# A minibinder against Psychrobacillus flavodoxin

A tyrosine on one of the target's helices is the landmark of this site, an aromatic ring with lysines, arginines, a leucine and a cysteine around it. The target is a flavodoxin from an unclassified Psychrobacillus, and the binder is a 76-residue miniprotein. Every structure here is a prediction, and every verdict on binding is drawn from those predictions, with nothing measured.

Target sequence: MKAIICYLSYSGNTEEIAELLQNQLENSEYQVEIYCIGIGVLPDLQLYDLVFLGTFTWDQGGIPDEMKDFLRDLGYRPENSYIFGSGDTQFGGDELFCGAVDKLVCYCNSSYQGLKIEQSPRGSQEKIVTKWLEGVLNHAKGKNIRTKKSKQINRNI

Starting binder sequence: MSKFEKVKFEVDFINKKGEDVLAEVNGVKENGKYELGIYDIDKKTKEPIKPPIDFLDVEADDIEAVKAAIREEFGA

In the starting model, the binder's β-strands lie against the target's helices and adjoining loops. Binder Phe55 rests on that tyrosine, Tyr107, and on target Lys68, Leu71 and Arg72. Binder Phe4, Lys6 and Val28 cover the target's Asp102, Lys103 and Cys106, while binder Glu24 and Glu35 form salt bridges with target Arg77 and Lys103, respectively.

All mutations are in the binder. Each variant is made from the best design so far and compared with it.

## 1. Lys8→Arg and Glu35→Arg

This pair of mutations is predicted to be harmful. Lys8, on the first strand, only grazes target Asn109, whereas Glu35, on the third, pairs with target Lys103. The variant cannot be placed on the target with confidence. Putting a positive charge where an acid faced a lysine is a plausible cause, although the two mutations cannot be judged separately here.

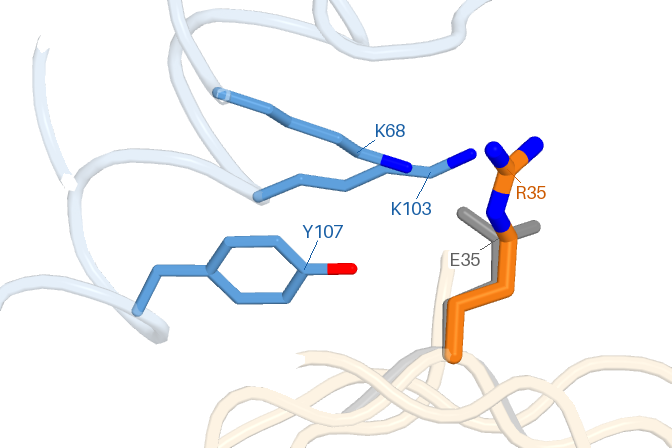
Glu35→Arg laid onto the earlier design's pose near Lys68, Lys103 and Tyr107, with the old side chain gray, the new one orange and target residues blue. Dashes in these pictures mark polar contacts in a single prediction; the text follows the consensus of the predictions, so the two can differ.

## 2. Glu35→Ile

Isoleucine at position 35 is predicted to be harmless, though no improvement. It cannot form the salt bridge and only brushes target Lys103, but binder Glu30 now pairs with that lysine. A second acid taking over may explain why the loss costs so little. The starting design is kept.

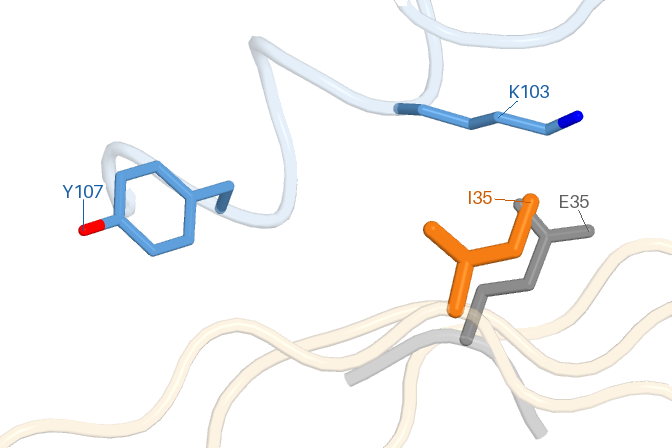
Glu35→Ile with target Lys103 and Tyr107.

## 3. Glu35→Lys

With lysine here, predicted affinity is lower. The acid that paired with target Lys103 becomes a base, and no reliable binding mode emerges. Since uncharged isoleucine is tolerated, repulsion from the target's lysines is a likelier explanation than the missing salt bridge alone.

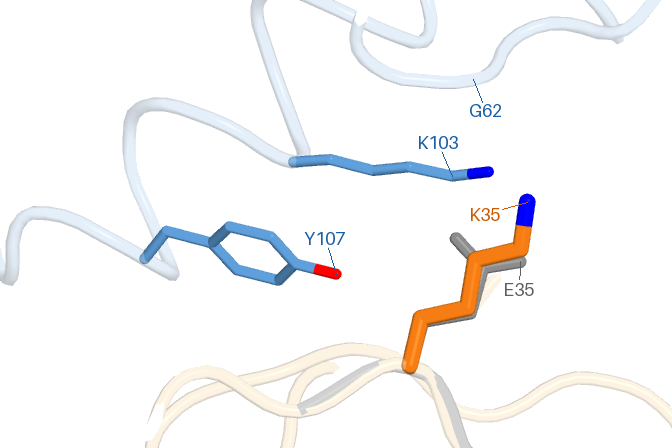
Glu35→Lys laid onto the earlier design's pose, with target Gly62, Lys103 and Tyr107.

## 4. Glu35→Asp

The shorter acid leaves predicted affinity about the same. Asp35 keeps the salt bridge to target Lys103, adds one to Lys68 and hydrogen-bonds to Tyr107. These extra contacts bring no clear gain, perhaps because polar groups at a protein surface are already well served by water. Glu35 stays.

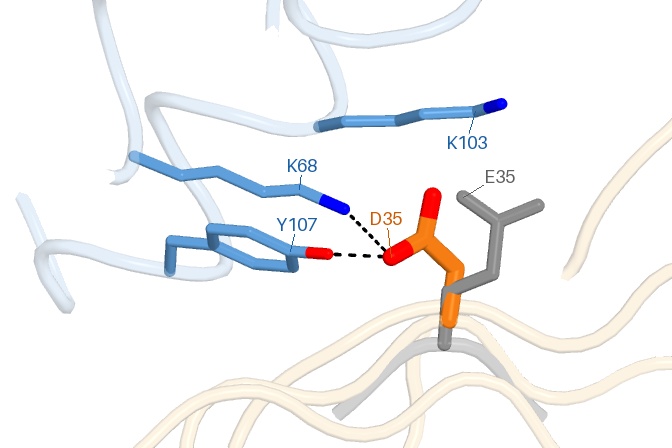
Glu35→Asp with target Lys68, Lys103 and Tyr107.

## 5. Gly37→Ile

This mutation is computed to be favorable. Gly37, on the third strand, has no side chain and hardly reaches target Tyr107. Isoleucine settles against both Tyr107 and Leu71, probably filling a gap over nonpolar surface, and its branched shape also suits a β-strand. On the first strand, binder Lys6 gains a hydrogen bond to target Asn109, and Lys8 comes to rest against the same residue. The variant becomes the best design so far.

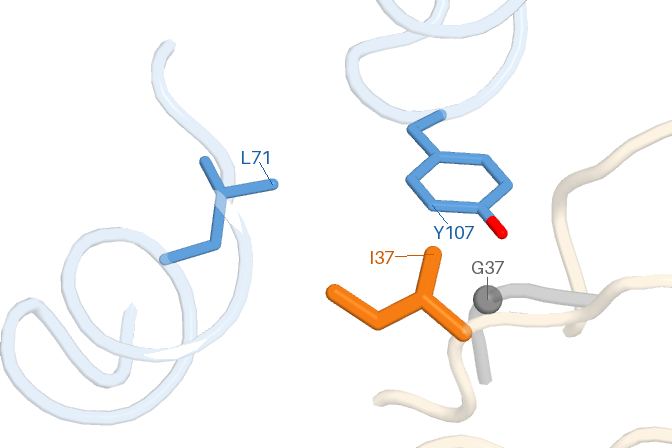
Gly37→Ile with target Leu71 and Tyr107.

## 6. Lys8→Ala and Phe55→Gly

The double mutant underperforms in silico. Lys8 lies against target Asn109, and Phe55, on the fourth strand, spans target Lys68, Leu71, Arg72 and Tyr107. Neither replacement keeps a lasting contact with the target. Losing the large ring seems the greater cost, but this variant does not isolate it.

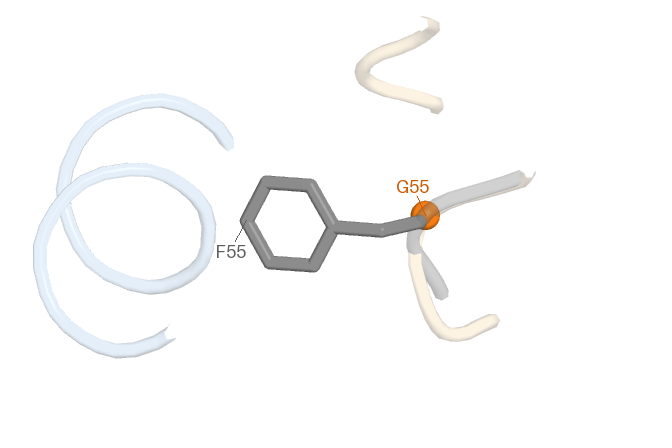
Phe55→Gly, with the old binder laid onto the new pose and no target residue close enough to be drawn.

## 7. Phe55→Asp

Aspartate in place of the ring is predicted to be harmful. It forms a salt bridge with target Arg72, but sits near the like charge of target Asp69 and leaves Leu71 and Tyr107 without the ring's cover. Binder Asp54 loses its own bridge to Arg72, Asn26 slips off Tyr107, and Glu30 replaces Glu35 as the partner of target Lys103. New contacts from binder Phe4 to Cys106 and Glu35 to Lys68 do not make up the difference. Even between basic residues, this spot appears to prefer a broad nonpolar surface.

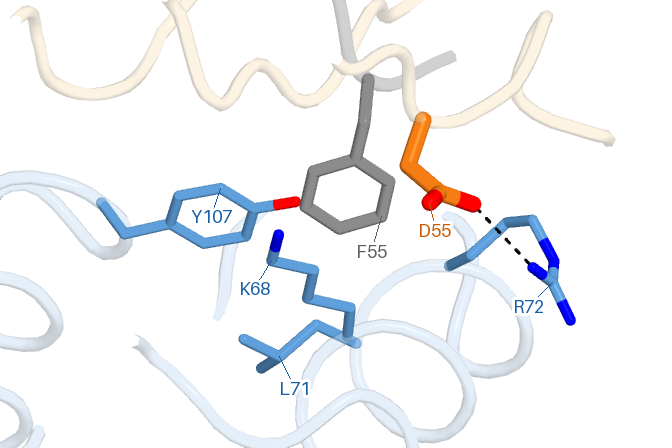
Phe55→Asp with target Lys68, Leu71, Arg72 and Tyr107.

## 8. Ile37→Arg

Predicted affinity is much lower with arginine at position 37. The isoleucine's contacts with target Leu71 and Tyr107 give way to a complex too uncertain to interpret. A long, charged side chain is presumably hard to accommodate over this nonpolar patch, especially with target Arg77 nearby.

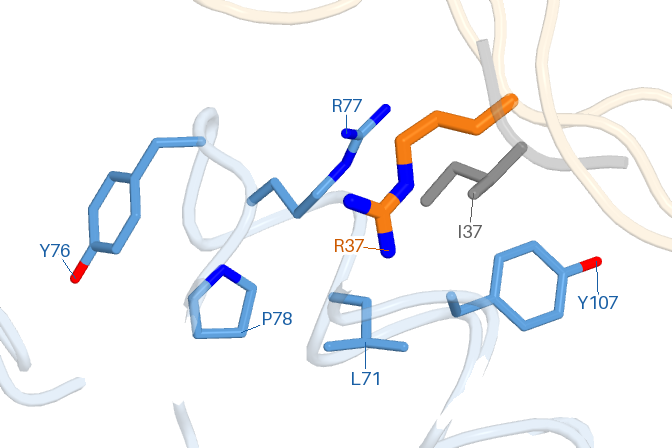
Ile37→Arg with target Leu71, Tyr76, Arg77, Pro78 and Tyr107.

## 9. Asn26→Lys and Pro51→His

Together these mutations are computed to be unfavorable. Asn26, on the second strand, lies against target Tyr107 and hydrogen-bonds to its backbone, while Pro51, in a loop, skims target Gly75. The variant has no dependable docked position. Lysine would bring another positive charge toward target Arg77, but the histidine could also be responsible.

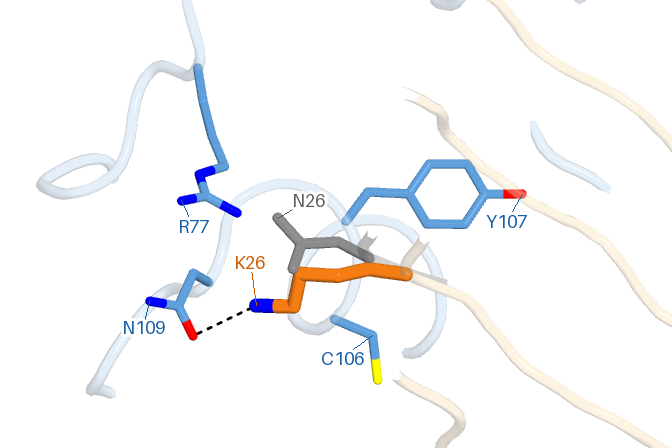
Asn26→Lys with target Arg77, Cys106, Tyr107 and Asn109.

## 10. Phe4→Tyr and Glu35→Gly

This variant underperforms the best design so far in silico. Phe4, in the N-terminal loop, leans on target Asp102 and Lys103, and Glu35 pairs with that same lysine. With both changed, the prediction no longer settles on a trustworthy pose. Disturbing both partners of Lys103 may be too much, and glycine can also loosen a strand, but neither mutation can be singled out.

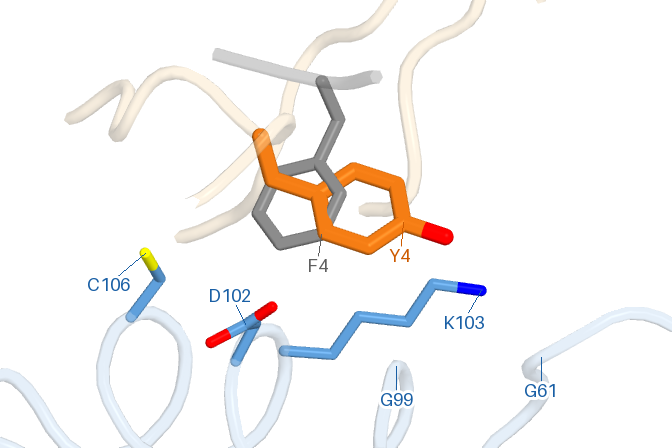
Phe4→Tyr with target Gly61, Gly99, Asp102, Lys103 and Cys106.

## 11. Phe55→Met

Methionine at position 55 gives a lower predicted affinity. It still reaches target Lys68, Leu71 and Tyr107 but loses Arg72, and a new salt bridge from binder Glu30 to target Lys103 does not compensate. Taken with the glycine and aspartate variants, this suggests that nonpolar character alone is not enough. A flat, rigid ring can lie along an arginine in a way that a flexible chain matches poorly.

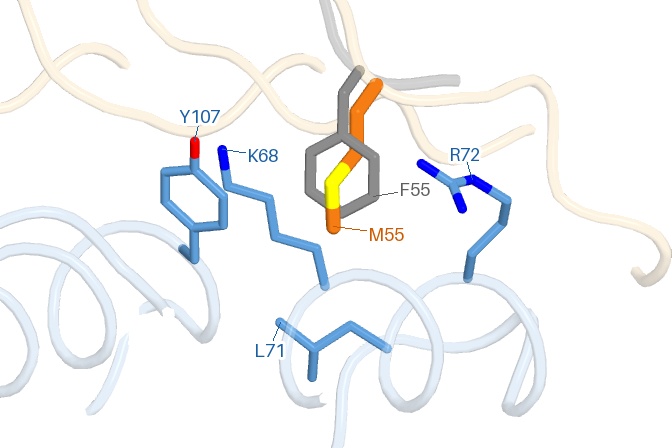
Phe55→Met with target Lys68, Leu71, Arg72 and Tyr107.

## 12. Pro52→Leu and Asp54→Lys

The pair is predicted to be harmless but no better, and is not carried forward. In the loop, Leu52 extends the proline's contact with target Gly75 to Tyr76. On the fourth strand, Lys54 gives up the aspartate's salt bridge to target Arg72 and finds no stable partner. Binder Ile53 comes against Arg72, while Lys8 leaves target Asn109. Gains and losses may cancel, or these contacts may simply matter little.

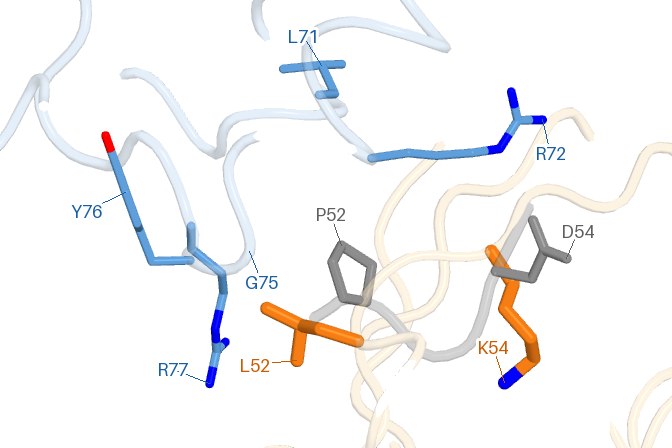
Pro52→Leu and Asp54→Lys with target Leu71, Arg72, Gly75, Tyr76 and Arg77.

## 13. Asn26→Leu

Leucine here is computed to be neutral. It gives up the asparagine's contact with target Tyr107, including the hydrogen bond to its backbone, and lies against Arg77 and Asn109 instead. Binder Lys8 loses touch with Asn109. The hydrogen bond thus seems replaceable by nonpolar contact, but with nothing gained, Asn26 is retained.

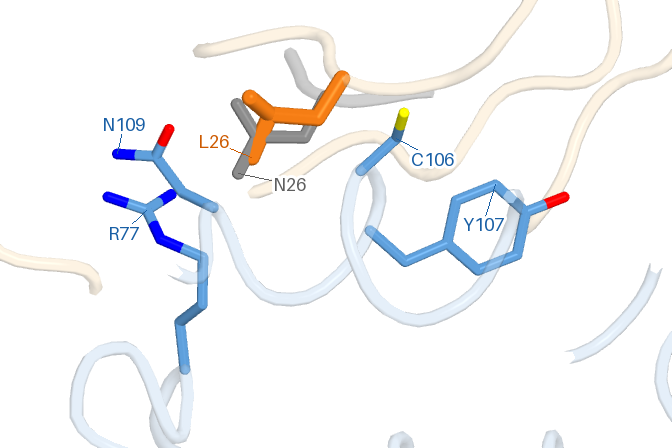
Asn26→Leu with target Arg77, Cys106, Tyr107 and Asn109.

## 14. Phe4→Tyr and Lys6→Leu

These two mutations are predicted to be harmful in combination. Tyr4 keeps the phenylalanine's contact with target Lys103 but not with Asp102. Leu6, on the first strand, still touches target Cys106 but cannot make the lysine's hydrogen bond to Asn109. Binder Lys8 and Asn26 also come away from Asn109 and Tyr107, respectively, so this side of the interface appears to loosen. Both variants containing Tyr4 fare worse, though neither tests it alone.

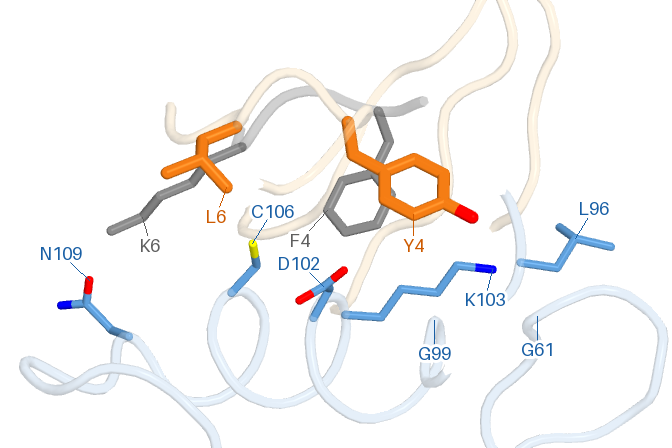
Phe4→Tyr and Lys6→Leu with target Gly61, Leu96, Gly99, Asp102, Lys103, Cys106 and Asn109.

## 15. Val28→Leu

This conservative mutation is computed to be strongly unfavorable. Val28, on the second strand, sits against target Lys103 and Cys106, and with leucine there is no convincing model of the complex. Leucine is only one carbon larger, but it reaches farther and is less suited to a strand. The likely reading is a tight fit against the helix, with no room to spare.

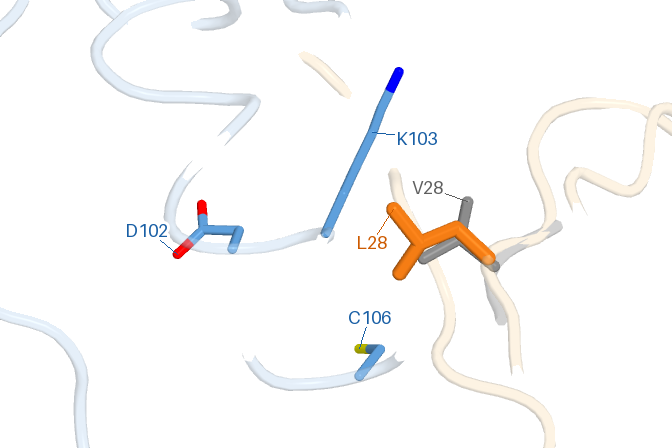
Val28→Leu laid onto the earlier design's pose, with target Asp102, Lys103 and Cys106.

## 16. Pro51→Asn

Asparagine in this loop is predicted to be helpful. Where proline only skims target Gly75, Asn51 forms a hydrogen bond with it, backbone to backbone. Proline has no amide hydrogen and restricts the chain, so the benefit may come from freeing the backbone more than from the asparagine side chain. This variant, which also carries Ile37, is now the best design so far.

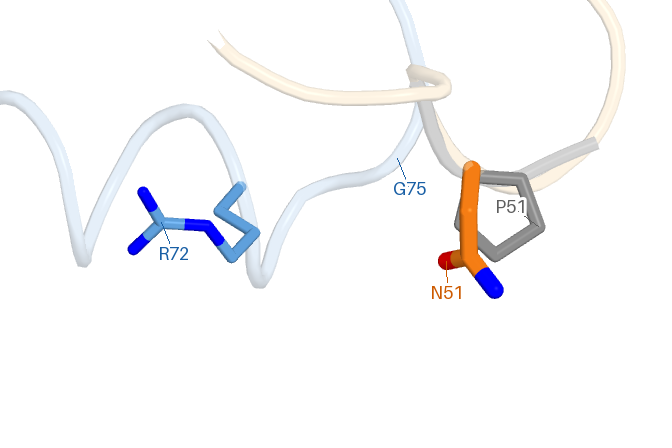
Pro51→Asn with target Arg72 and Gly75.

## 17. Ile37→Phe

The aromatic variant underperforms in silico. Phe37 touches the same target residues as isoleucine, Leu71 and Tyr107, but its surroundings change. Binder Asn26 and Tyr39 both lose hydrogen bonds to the Tyr107 backbone and Lys8 leaves target Asn109, while only Phe4 gains a contact, with target Cys106. The ring may be bulky enough to hold the sheet away from the helix.

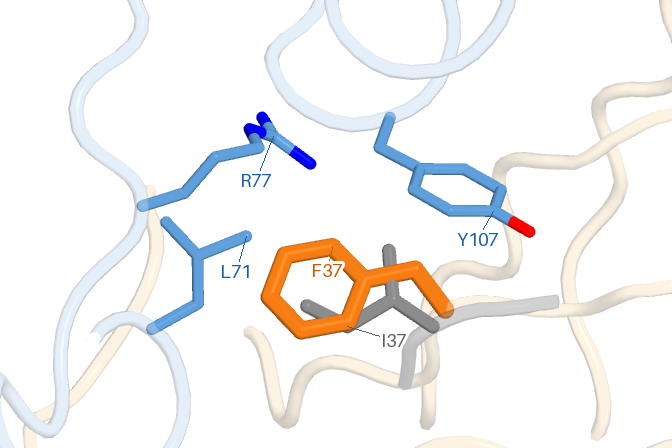
Ile37→Phe with target Leu71, Arg77 and Tyr107.

## 18. Ile41→Tyr and Ile53→Val

Predicted affinity is much higher with this pair, and it becomes the best design so far. Position 41, on the third strand, has no consistent target contact before or after. On the fourth strand, Ile53 has no lasting contact at this stage, whereas the smaller Val53 nestles against target Arg72 and Gly75.

Contacts around target Arg77 also rearrange. Binder Glu24 trades its salt bridge for a backbone hydrogen bond, and Asn26 now lies against the arginine and hydrogen-bonds to it. Binder Lys6 and Lys8 release target Asn109. The binder seems to sit closer to the target's loop, but Tyr41 could be acting indirectly, so the credit belongs to the pair.

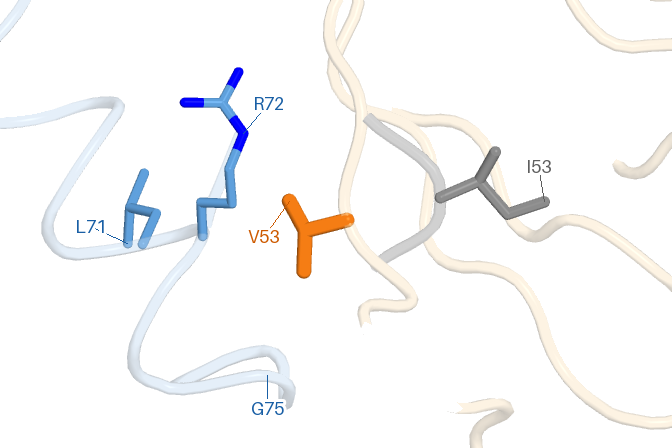
Ile53→Val with target Leu71, Arg72 and Gly75.

## 19. Pro48→Ala

Alanine at this loop position is predicted to be harmless, with no gain. Like the proline, it makes only glancing contact with target Gly75, which fits a position at the rim of the interface. Pro48 is kept.

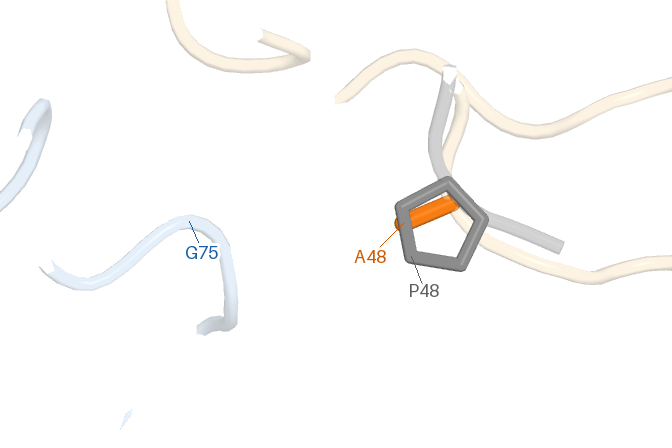
Pro48→Ala with target Gly75.

## The final design

The best design overall is variant 18, which carries Gly37→Ile, Ile41→Tyr, Pro51→Asn and Ile53→Val. Its predicted affinity is much higher than that of the starting design, and its interface is modelled with confidence.

Final binder sequence: MSKFEKVKFEVDFINKKGEDVLAEVNGVKENGKYELIIYDYDKKTKEPIKNPVDFLDVEADDIEAVKAAIREEFGA

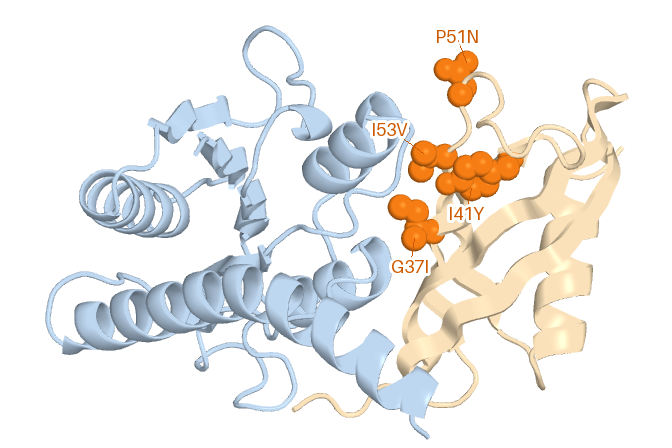
The whole final complex, with the target pale blue, the binder pale orange and side chains that differ from the start shown as orange spheres.

## What this target wants from a binder

The predictions favor closely fitted nonpolar side chains over the target's helices. Binder position 37 does best with isoleucine against target Leu71 and Tyr107: glycine appears too small, phenylalanine too bulky, and arginine is strongly disfavored. Position 55 favors phenylalanine across target Lys68, Arg72 and Tyr107, and neither methionine nor aspartate substitutes for it. Position 28 favors compact valine against target Lys103 and Cys106, where even leucine is costly. Phe4 covers the same helix and is the safer choice over tyrosine, although that comparison always involves a second mutation.

At the target's Gly75–Arg77 loop, the predictions favor asparagine over proline at binder position 51, although its backbone hydrogen bond is not among the final model's steady contacts. They also favor Val53 together with Tyr41, with binder Asn26 and Tyr39 lying against target Arg77.

Individual polar contacts seem more negotiable. Position 35 accepts either acid or isoleucine, position 26 accepts leucine, and extra salt bridges do not by themselves raise predicted affinity. The things to avoid are positive charge at positions 35 and 37, which face a basic surface, extra bulk at 28 and 37, and loss of the ring at 55.